The starting design is a 66-residue minibinder that lays its second and third helices against a largely helical face of its target, a DUF309 domain-containing protein from Cyanophyceae.

Target sequence: MDTEIPEEFWQGIDQFNQSDFYACHDTLEAIWIEAPVLDKNFYQGILQIAVGLYHLGNHNWRGAVILMGEGLNRLSNYQPDYHGIDVEQLIDETSEFLGQVQQIGTDRVSQIVLIPTSSEGQIFLRPPIIQKVQSSA

Starting binder sequence: MSLEDAVREAVDYFLELLDGDESVAAHFAFFYLADNLPLDSDGLRLVKSMIKEVAREVEREREREQ

The predicted pose of the binder on its target:
């Protein structure tokens, strides 16, 4: 019926939500390599968003936009939720974030700060958060 | 075409597309090959290792061009 989540998956989600996108990438990539076919796109979708965010932090606008867009596309079939993740919410937040990145453009990518810090000439963006599904009402 | 040839072609393609950003190109190459080749877990690990080696070769070549 359902595939099983490795215990390490929730570590990857915590890393994502702490903006530790490099560590998140390492954790989720290891899971993805071993994943059953049904789950490959689920893990890869989240993984590509994390990698995109990592590269955005290094001011690679084009790589970030493409990877996040592909990640969104891979997650589309796992709505509204999958393996305890509110996939619909993740897609909505990531789509909004991606729109902001695209509106900023390549010329200003070096001004983007993904974690809130006060600094002159900076553009503050809060990355998406992956949420667990809540208990049914 | 051998797996090594496929890996080198993918890395070279994405390096050109992404203006020589090796780290980003490596991630794109890996995801592309995972999508387009029938790789099991051992194959994925092998491809990841090959991509890292190609990236090191590209870095060494760029240093020599200085």
């Amino acid at each position: 019926m359902d595939t099983e989540i490795p215990e390490e998956f929730w570590q990857g989600i915590d890393q994502f939500n702490q903006s530790d996108f490099y560590a998140c990438h390492d954790t989720l990539e290891a899971i993805w390599i071993e994943a059953p076919v049904l789950d490959k796109n689920f893990y890869q979708g989240i993984l590509q968003i994390a990698v995109g965010l990592y590269h955005l932090g290094n001011h690679n606008w084009r790589g970030a936009v493409i990877l996040m867009g592909e990640g969104l596309n891979r997650l589309s079939n796992y709505q509204p939720d999958y393996h305890g993740i509110d996939v619909e919410q993740l897609i909505d937040e990531t789509s909004e974030f991606l729109g902001q990145v695209q509106q900023i453009g390549t010329d200003r990518v070096s001004q983007i700060v993904l974690i809130p810090t006060s600094s002159e000439g900076q553009i503050f963006l809060r990355p998406p958060i992956i949420q667990k599904v809540q208990s049914s009402a | 075409m051998s797996l090594e040839d496929a890996v080198r072609e993918a890395v070279d393609y994405f390096l050109e597309l992404l203006d020589g950003d090796e780290s980003v190109a490596a991630h794109f190459a890996f995801f592309y090959l995972a999508d387009n080749l029938p790789l099991d877990s051992d194959g994925l690990r092998l491809v990841k290792s090959m991509i890292k080696e190609v990236a090191r070769e590209v870095e060494r070549e760029r240093e020599r061009e200085q």

Every structure and binding effect described here is predicted by computation, not measured.

On binder helix 2, Phe31 sits among target Trp32, Gln44, Leu47, Gln48 and Leu67, flanked by the binder's Phe28 and Phe30. His27 hydrogen-bonds to target His25 and His55, and Asp35 pairs with target Arg74. Helix 3 covers target Ile33, while its Arg45 and Lys48 form salt bridges to target Glu34 and Glu29. This design is the first baseline, and substitutions carry forward only when a variant improves on the baseline.

The first variant changes serine 23 to tyrosine, phenylalanine 30 to isoleucine, phenylalanine 31 to tyrosine and alanine 34 to valine. Predicted affinity falls steeply, and the binder cannot be placed reliably. Phe30, Phe31 and Ala34 all meet target Trp32 in the baseline, so reshaping them together may spoil that fit.

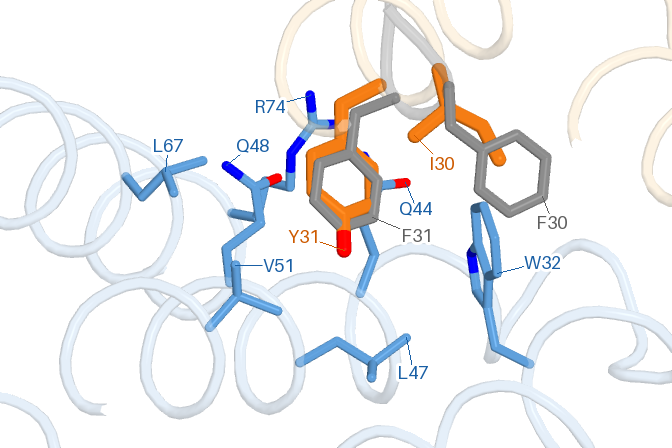
Phenylalanine 31 to tyrosine and phenylalanine 30 to isoleucine, old side chains gray and new orange, with target residues including Trp32 and Leu67 in blue. Each close-up shows one of several predicted models, with close polar atoms joined by dashes; the description keeps to bonds found in a majority of the models.

Changing phenylalanine 31 to tyrosine and serine 41 to leucine brings a large predicted loss, again without a dependable structure. Tyrosine's hydroxyl may crowd the pocket, and leucine cannot reproduce serine's hydrogen bonds to target Glu34 and the Ile33 backbone. Either substitution could be responsible.

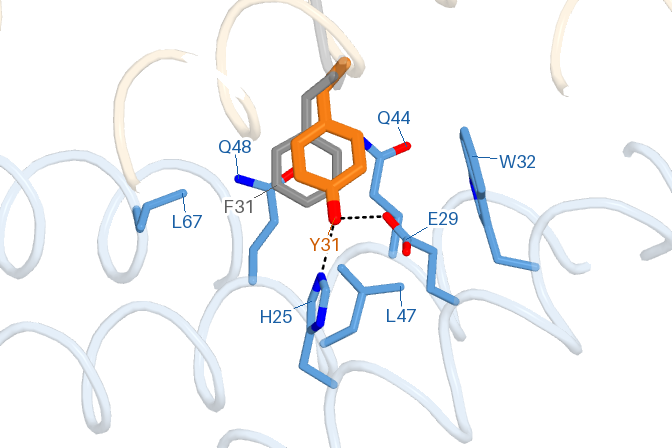
Phenylalanine 31 to tyrosine, with target Trp32, Gln44, Leu47 and Gln48.

With leucine 17 to arginine, aspartate 21 to methionine, serine 23 to glutamate and phenylalanine 30 to serine, the variant is inferior by the score. Phe30 rests against target Glu29 and Trp32, whereas serine only grazes the tryptophan. Met21 also gives up a hydrogen bond to target Asn60. The lost aromatic cover is a plausible cost.

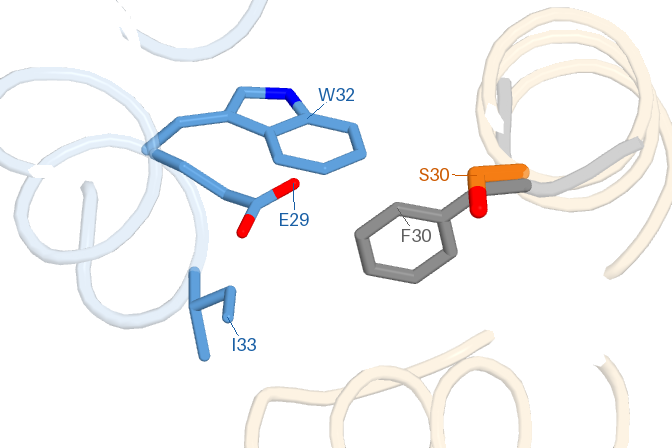
Phenylalanine 30 to serine, beside target Glu29, Trp32 and Ile33.

Leucine 17 to tryptophan, leucine 18 to glutamate, valine 24 to leucine and phenylalanine 31 to serine leave predicted affinity about level. Ser31 trades the ring's packing for hydrogen bonds to target Gln44, Gln48 and Arg74. Glu18 forms a salt bridge with target Arg62, and Trp17 and Leu24 reach target Ile66 and Gly63. These additions may offset the missing ring.

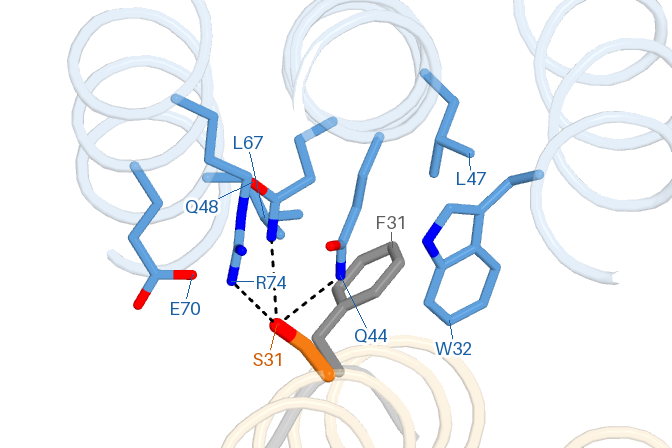
Phenylalanine 31 to serine, among target Trp32, Gln44, Gln48 and Arg74.

A variant with leucine 18 to phenylalanine and leucine 44 to phenylalanine is roughly equal by the score. Phe18 lies against target Arg62 and Gly63, where leucine hardly reaches, and Phe44 adds contact with target Trp32. However, Ser41 loses its hydrogen bonds and His27 its bond to target His25, perhaps cancelling the extra packing.

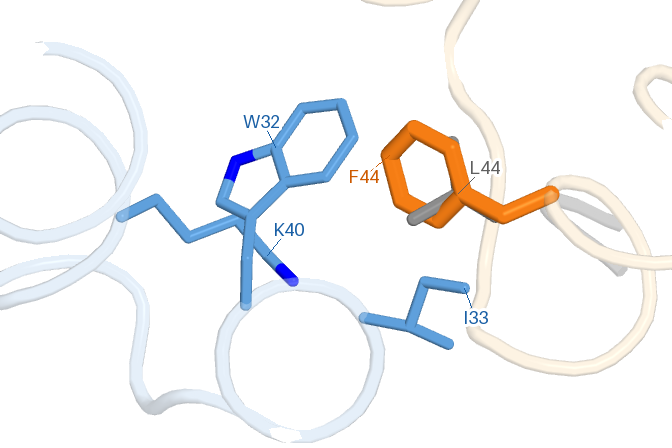
Leucine 44 to phenylalanine, near target Trp32, Ile33 and Lys40.

Valine 24 to asparagine with serine 41 to tyrosine makes the design much less likely to bind, by the model. No trustworthy arrangement emerges, so any reason is tentative. A nonpolar side chain against target His55 and Asn60 turns polar, and tyrosine may be too bulky beside target Ile33.

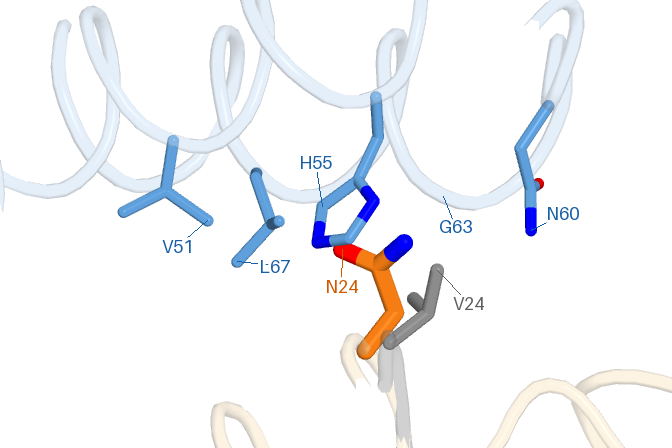
Valine 24 to asparagine, overlaid on the baseline's pose, near target His55 and Asn60.

Combining leucine 17 to glutamate, serine 23 to glutamate, phenylalanine 28 to tyrosine and serine 41 to alanine gives no clear predicted change. Glu17 pairs with target Arg62, and Tyr28 hydrogen-bonds to target Glu70 while leaving target Gly63. Ala41 still touches target Ile33 but lacks serine's hydrogen bonds. The exchanges appear to balance.

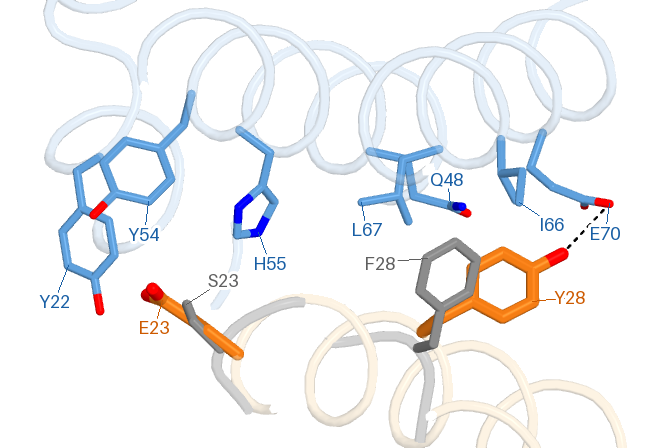
Phenylalanine 28 to tyrosine and serine 23 to glutamate, with target His55, Ile66, Leu67 and Glu70.

After valine 24 to leucine, phenylalanine 28 to tyrosine, aspartate 42 to glutamate and glutamate 53 to arginine, predicted affinity falls sharply. Tyr28 again bonds to target Glu70, but His27 loses its bond to target His55 and Phe31 parts from target Trp32. Enlarging positions 24 and 28 together may unsettle helix 2. Positions 42 and 53 make no lasting target contact.

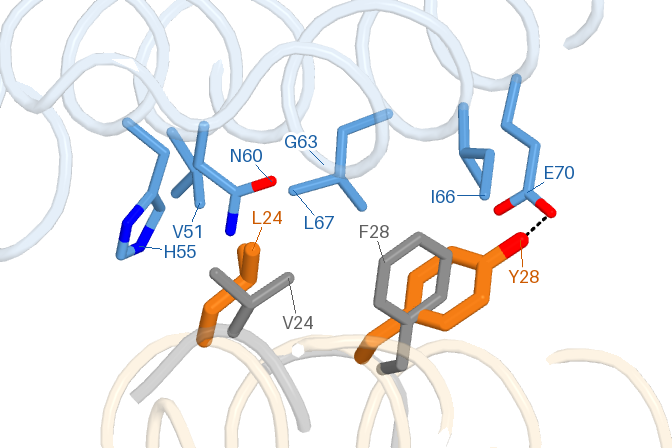
Phenylalanine 28 to tyrosine and valine 24 to leucine, with target His55, Gly63, Leu67 and Glu70.

Phenylalanine 28 to tyrosine with aspartate 35 to glutamine is a predicted loss. The salt bridge from Asp35 to target Arg74 gives way to a neutral hydrogen bond with target Gln44. That lost charge pairing may outweigh the new bonds from Tyr28 to target Glu70 and the Ile66 backbone.

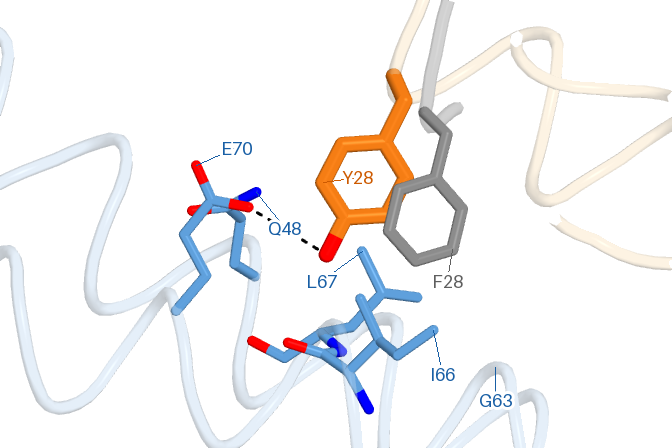
Phenylalanine 28 to tyrosine, beside target Ile66, Leu67 and Glu70.

The variant carrying histidine 27 to tyrosine and phenylalanine 31 to lysine is far inferior by the score, and its position on the target is uncertain. Tyrosine probably cannot mimic the bonds from His27 to target His25 and His55, while lysine would bring a positive charge into a partly hydrophobic pocket near target Arg74.

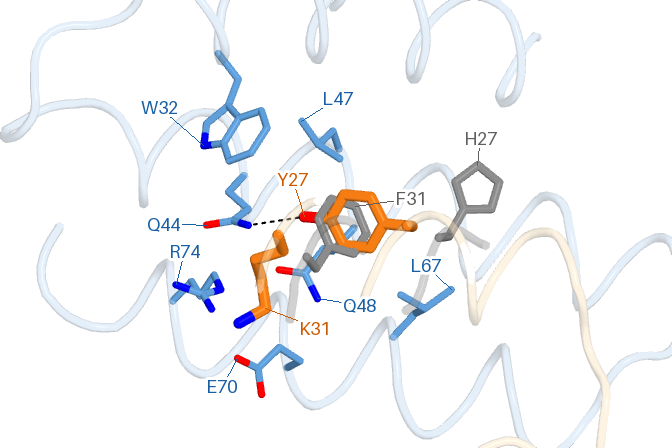
Histidine 27 to tyrosine and phenylalanine 31 to lysine, with target Trp32, Gln48, Leu67 and Arg74.

Aspartate 21 to glutamine and valine 24 to asparagine make binding less likely, by the model. Gln21 keeps a hydrogen bond to target Asn60, and Asn24 adds bonds to target His55 and Asn60, though Ser41 loses its bond to target Glu34. Polar groups must shed water to pair up, so the new bonds may be worth less than valine's packing.

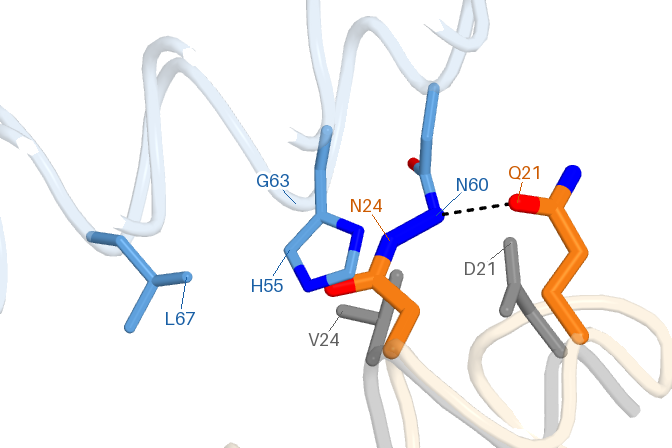
Valine 24 to asparagine and aspartate 21 to glutamine, near target His55 and Asn60.

With aspartate 21 to asparagine, valine 24 to leucine, phenylalanine 30 to leucine and phenylalanine 31 to leucine, predicted affinity falls. The binder shifts on the target. Leu30 no longer reaches target Glu29, Leu31 misses target Gln48 and Leu67, and His27 loses its bond to target His55. Leucine is hydrophobic too, but may not fill the space as the flat rings do.

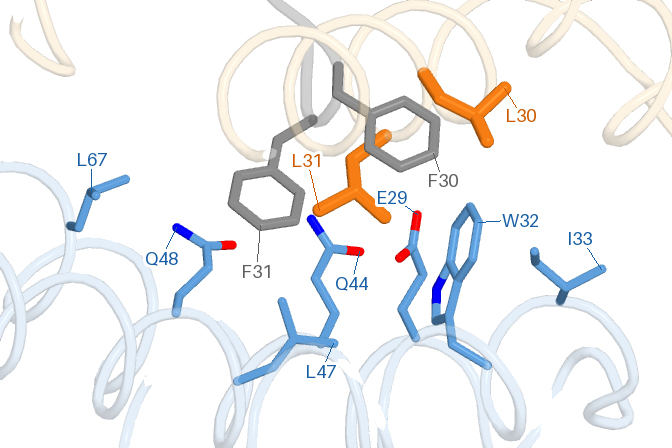
Phenylalanines 30 and 31 to leucine, with target Glu29, Trp32, Gln48 and Leu67.

Leucine 18 to phenylalanine with serine 41 to alanine brings a large predicted gain. Phe18 settles on target Gly63, whose lack of a side chain leaves room for a ring, and Ala41 offers target Ile33 a small nonpolar partner. Phe31 also reaches target Val51, although serine's hydrogen bonds go and contact with target Asn60 fades. Each substitution has already appeared in a variant with no clear effect, so the benefit may depend on the combination. This variant becomes the baseline.

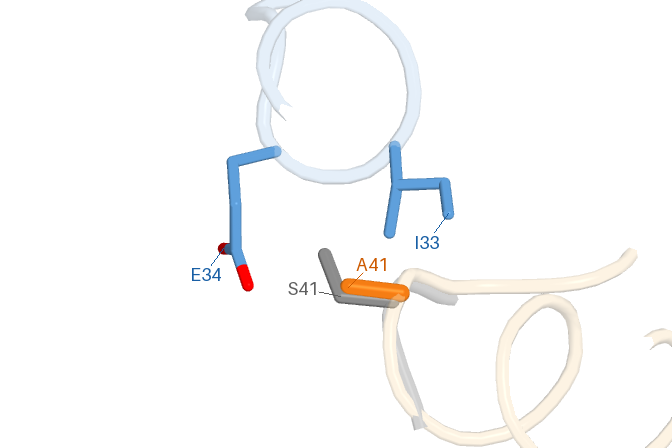
Serine 41 to alanine, beside target Ile33 and Glu34.

On adding aspartate 12 to tyrosine, aspartate 21 to asparagine, valine 24 to leucine and methionine 50 to histidine, predicted affinity rises. The longer Leu24 keeps contact with target His55 and regains target Asn60. Asn21 only brushes that asparagine, as aspartate does, and positions 12 and 50 have no stable target partner. Leu24 may help, but it also occurs in poorer variants, so the contacts do not settle the cause. All four substitutions join the baseline.

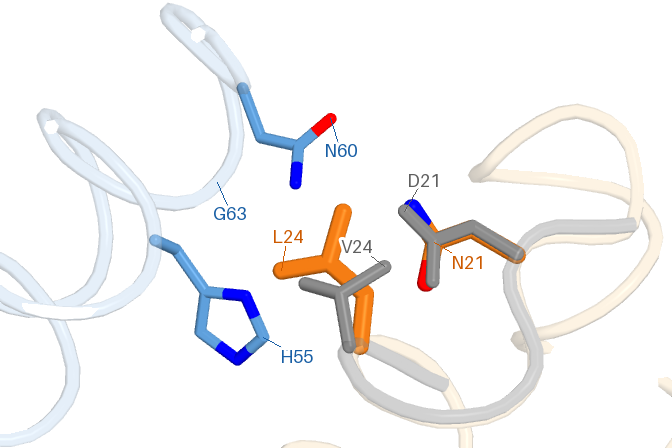
Valine 24 to leucine and aspartate 21 to asparagine, near target His55, Asn60 and Gly63.

Alanine 41 to glycine with lysine 48 to phenylalanine is far inferior by the score. Without alanine's methyl group, position 41 all but loses target Ile33, and glycine may also destabilize the helix. Phe48 touches target Glu29 but cannot replace lysine's salt bridge to it.

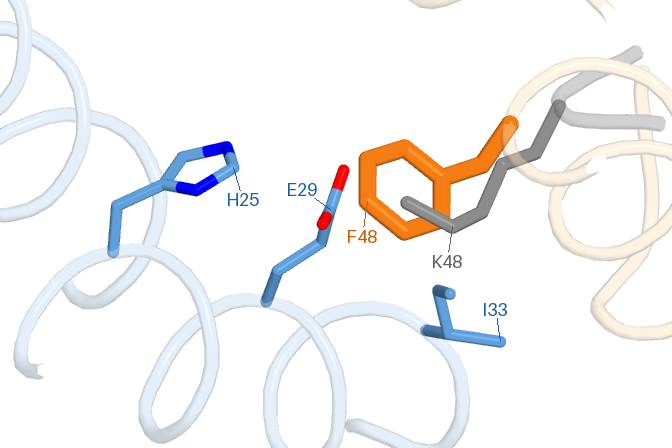
Lysine 48 to phenylalanine, with target His25, Glu29 and Ile33.

Changing asparagine 21 to serine, histidine 27 to asparagine, phenylalanine 28 to histidine and phenylalanine 30 to alanine produces a large predicted loss. Asn27 still bonds to target His55 but not to target His25, and His28 loses target Gly63. Where Phe30 spans target Glu29, Trp32 and Ile33, alanine scarcely reaches the tryptophan. Thinner contact along helix 2 is the likely explanation.

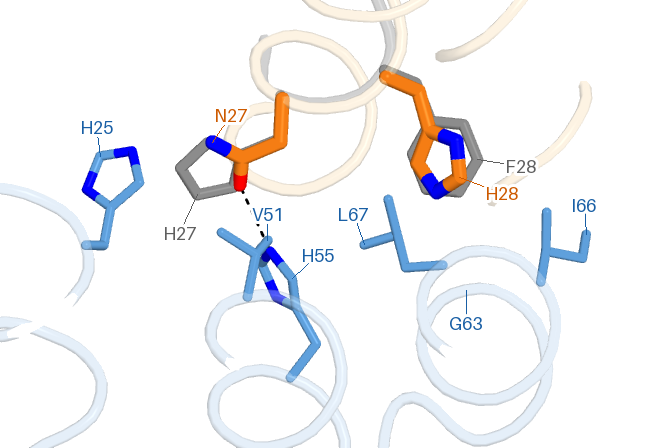
Histidine 27 to asparagine and phenylalanine 28 to histidine, with target His25, His55, Gly63 and Ile66.

Leucine 17 to alanine, phenylalanine 18 to tyrosine, phenylalanine 28 to valine and phenylalanine 31 to leucine leave the design much less likely to bind, by the model. Helix 1 stays against target Arg62 and Gly63. Val28, however, retains only target Leu67, and Leu31 only target Gln44 and Gln48, which suggests that lost hydrophobic packing is the main cost.

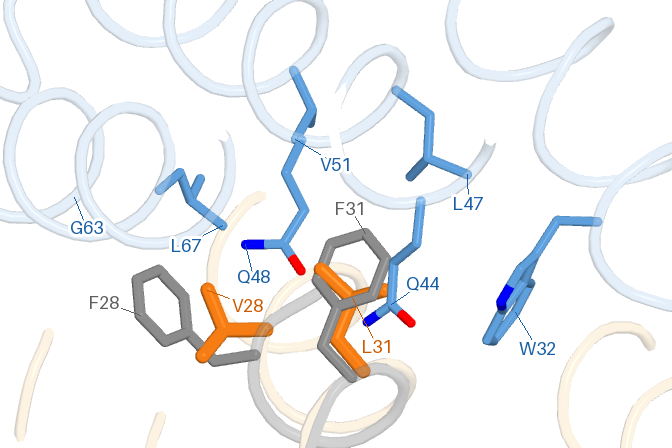
Phenylalanine 31 to leucine and phenylalanine 28 to valine, with target Trp32, Leu47, Val51 and Leu67.

The best design overall carries Tyr12, Phe18, Asn21, Leu24, Ala41 and His50. It is far superior to the start by the score, and its interface is predicted with confidence.

Final binder sequence: MSLEDAVREAVYYFLELFDGNESLAAHFAFFYLADNLPLDADGLRLVKSHIKEVAREVEREREREQ

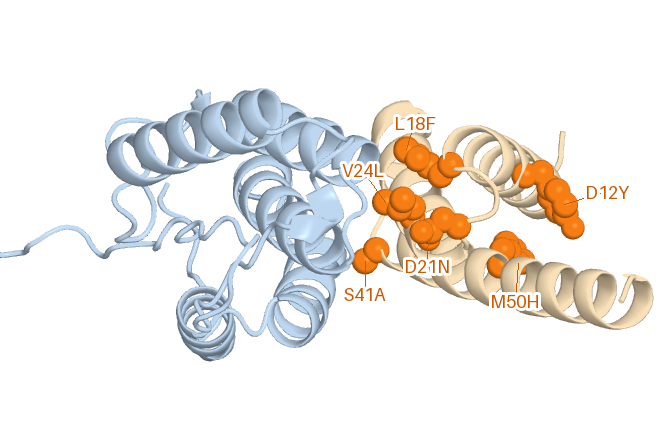
The whole final complex, with the target pale blue, the binder pale orange and side chains that differ from the start as orange spheres.

Against this target, the predictions favor an aromatic core on binder helix 2: Phe28 over target Gly63, Ile66 and Leu67, Phe30 across target Glu29, Trp32 and Ile33, and Phe31 in the pocket between target Trp32 and Leu67. Around that core they favor matched polar partners, with His27 between target His25 and His55, Asp35 opposite target Arg74, and Arg45 and Lys48 opposite target Glu34 and Glu29. At the edges they prefer a combination of nonpolar side chains sized to the surface: a ring at 18, leucine at 24 and alanine at 41.

The predictions generally discourage shrinking the core rings, although serine at 31 is tolerated in a variant that adds contacts elsewhere. They also disfavor variants with tyrosine or lysine at 31, asparagine at 24, glycine or a bulky residue at 41, or no charge at 35 or 48, and extra hydrogen bonds do not reliably help. Because every variant changes several residues, these preferences are best supported in the combinations described.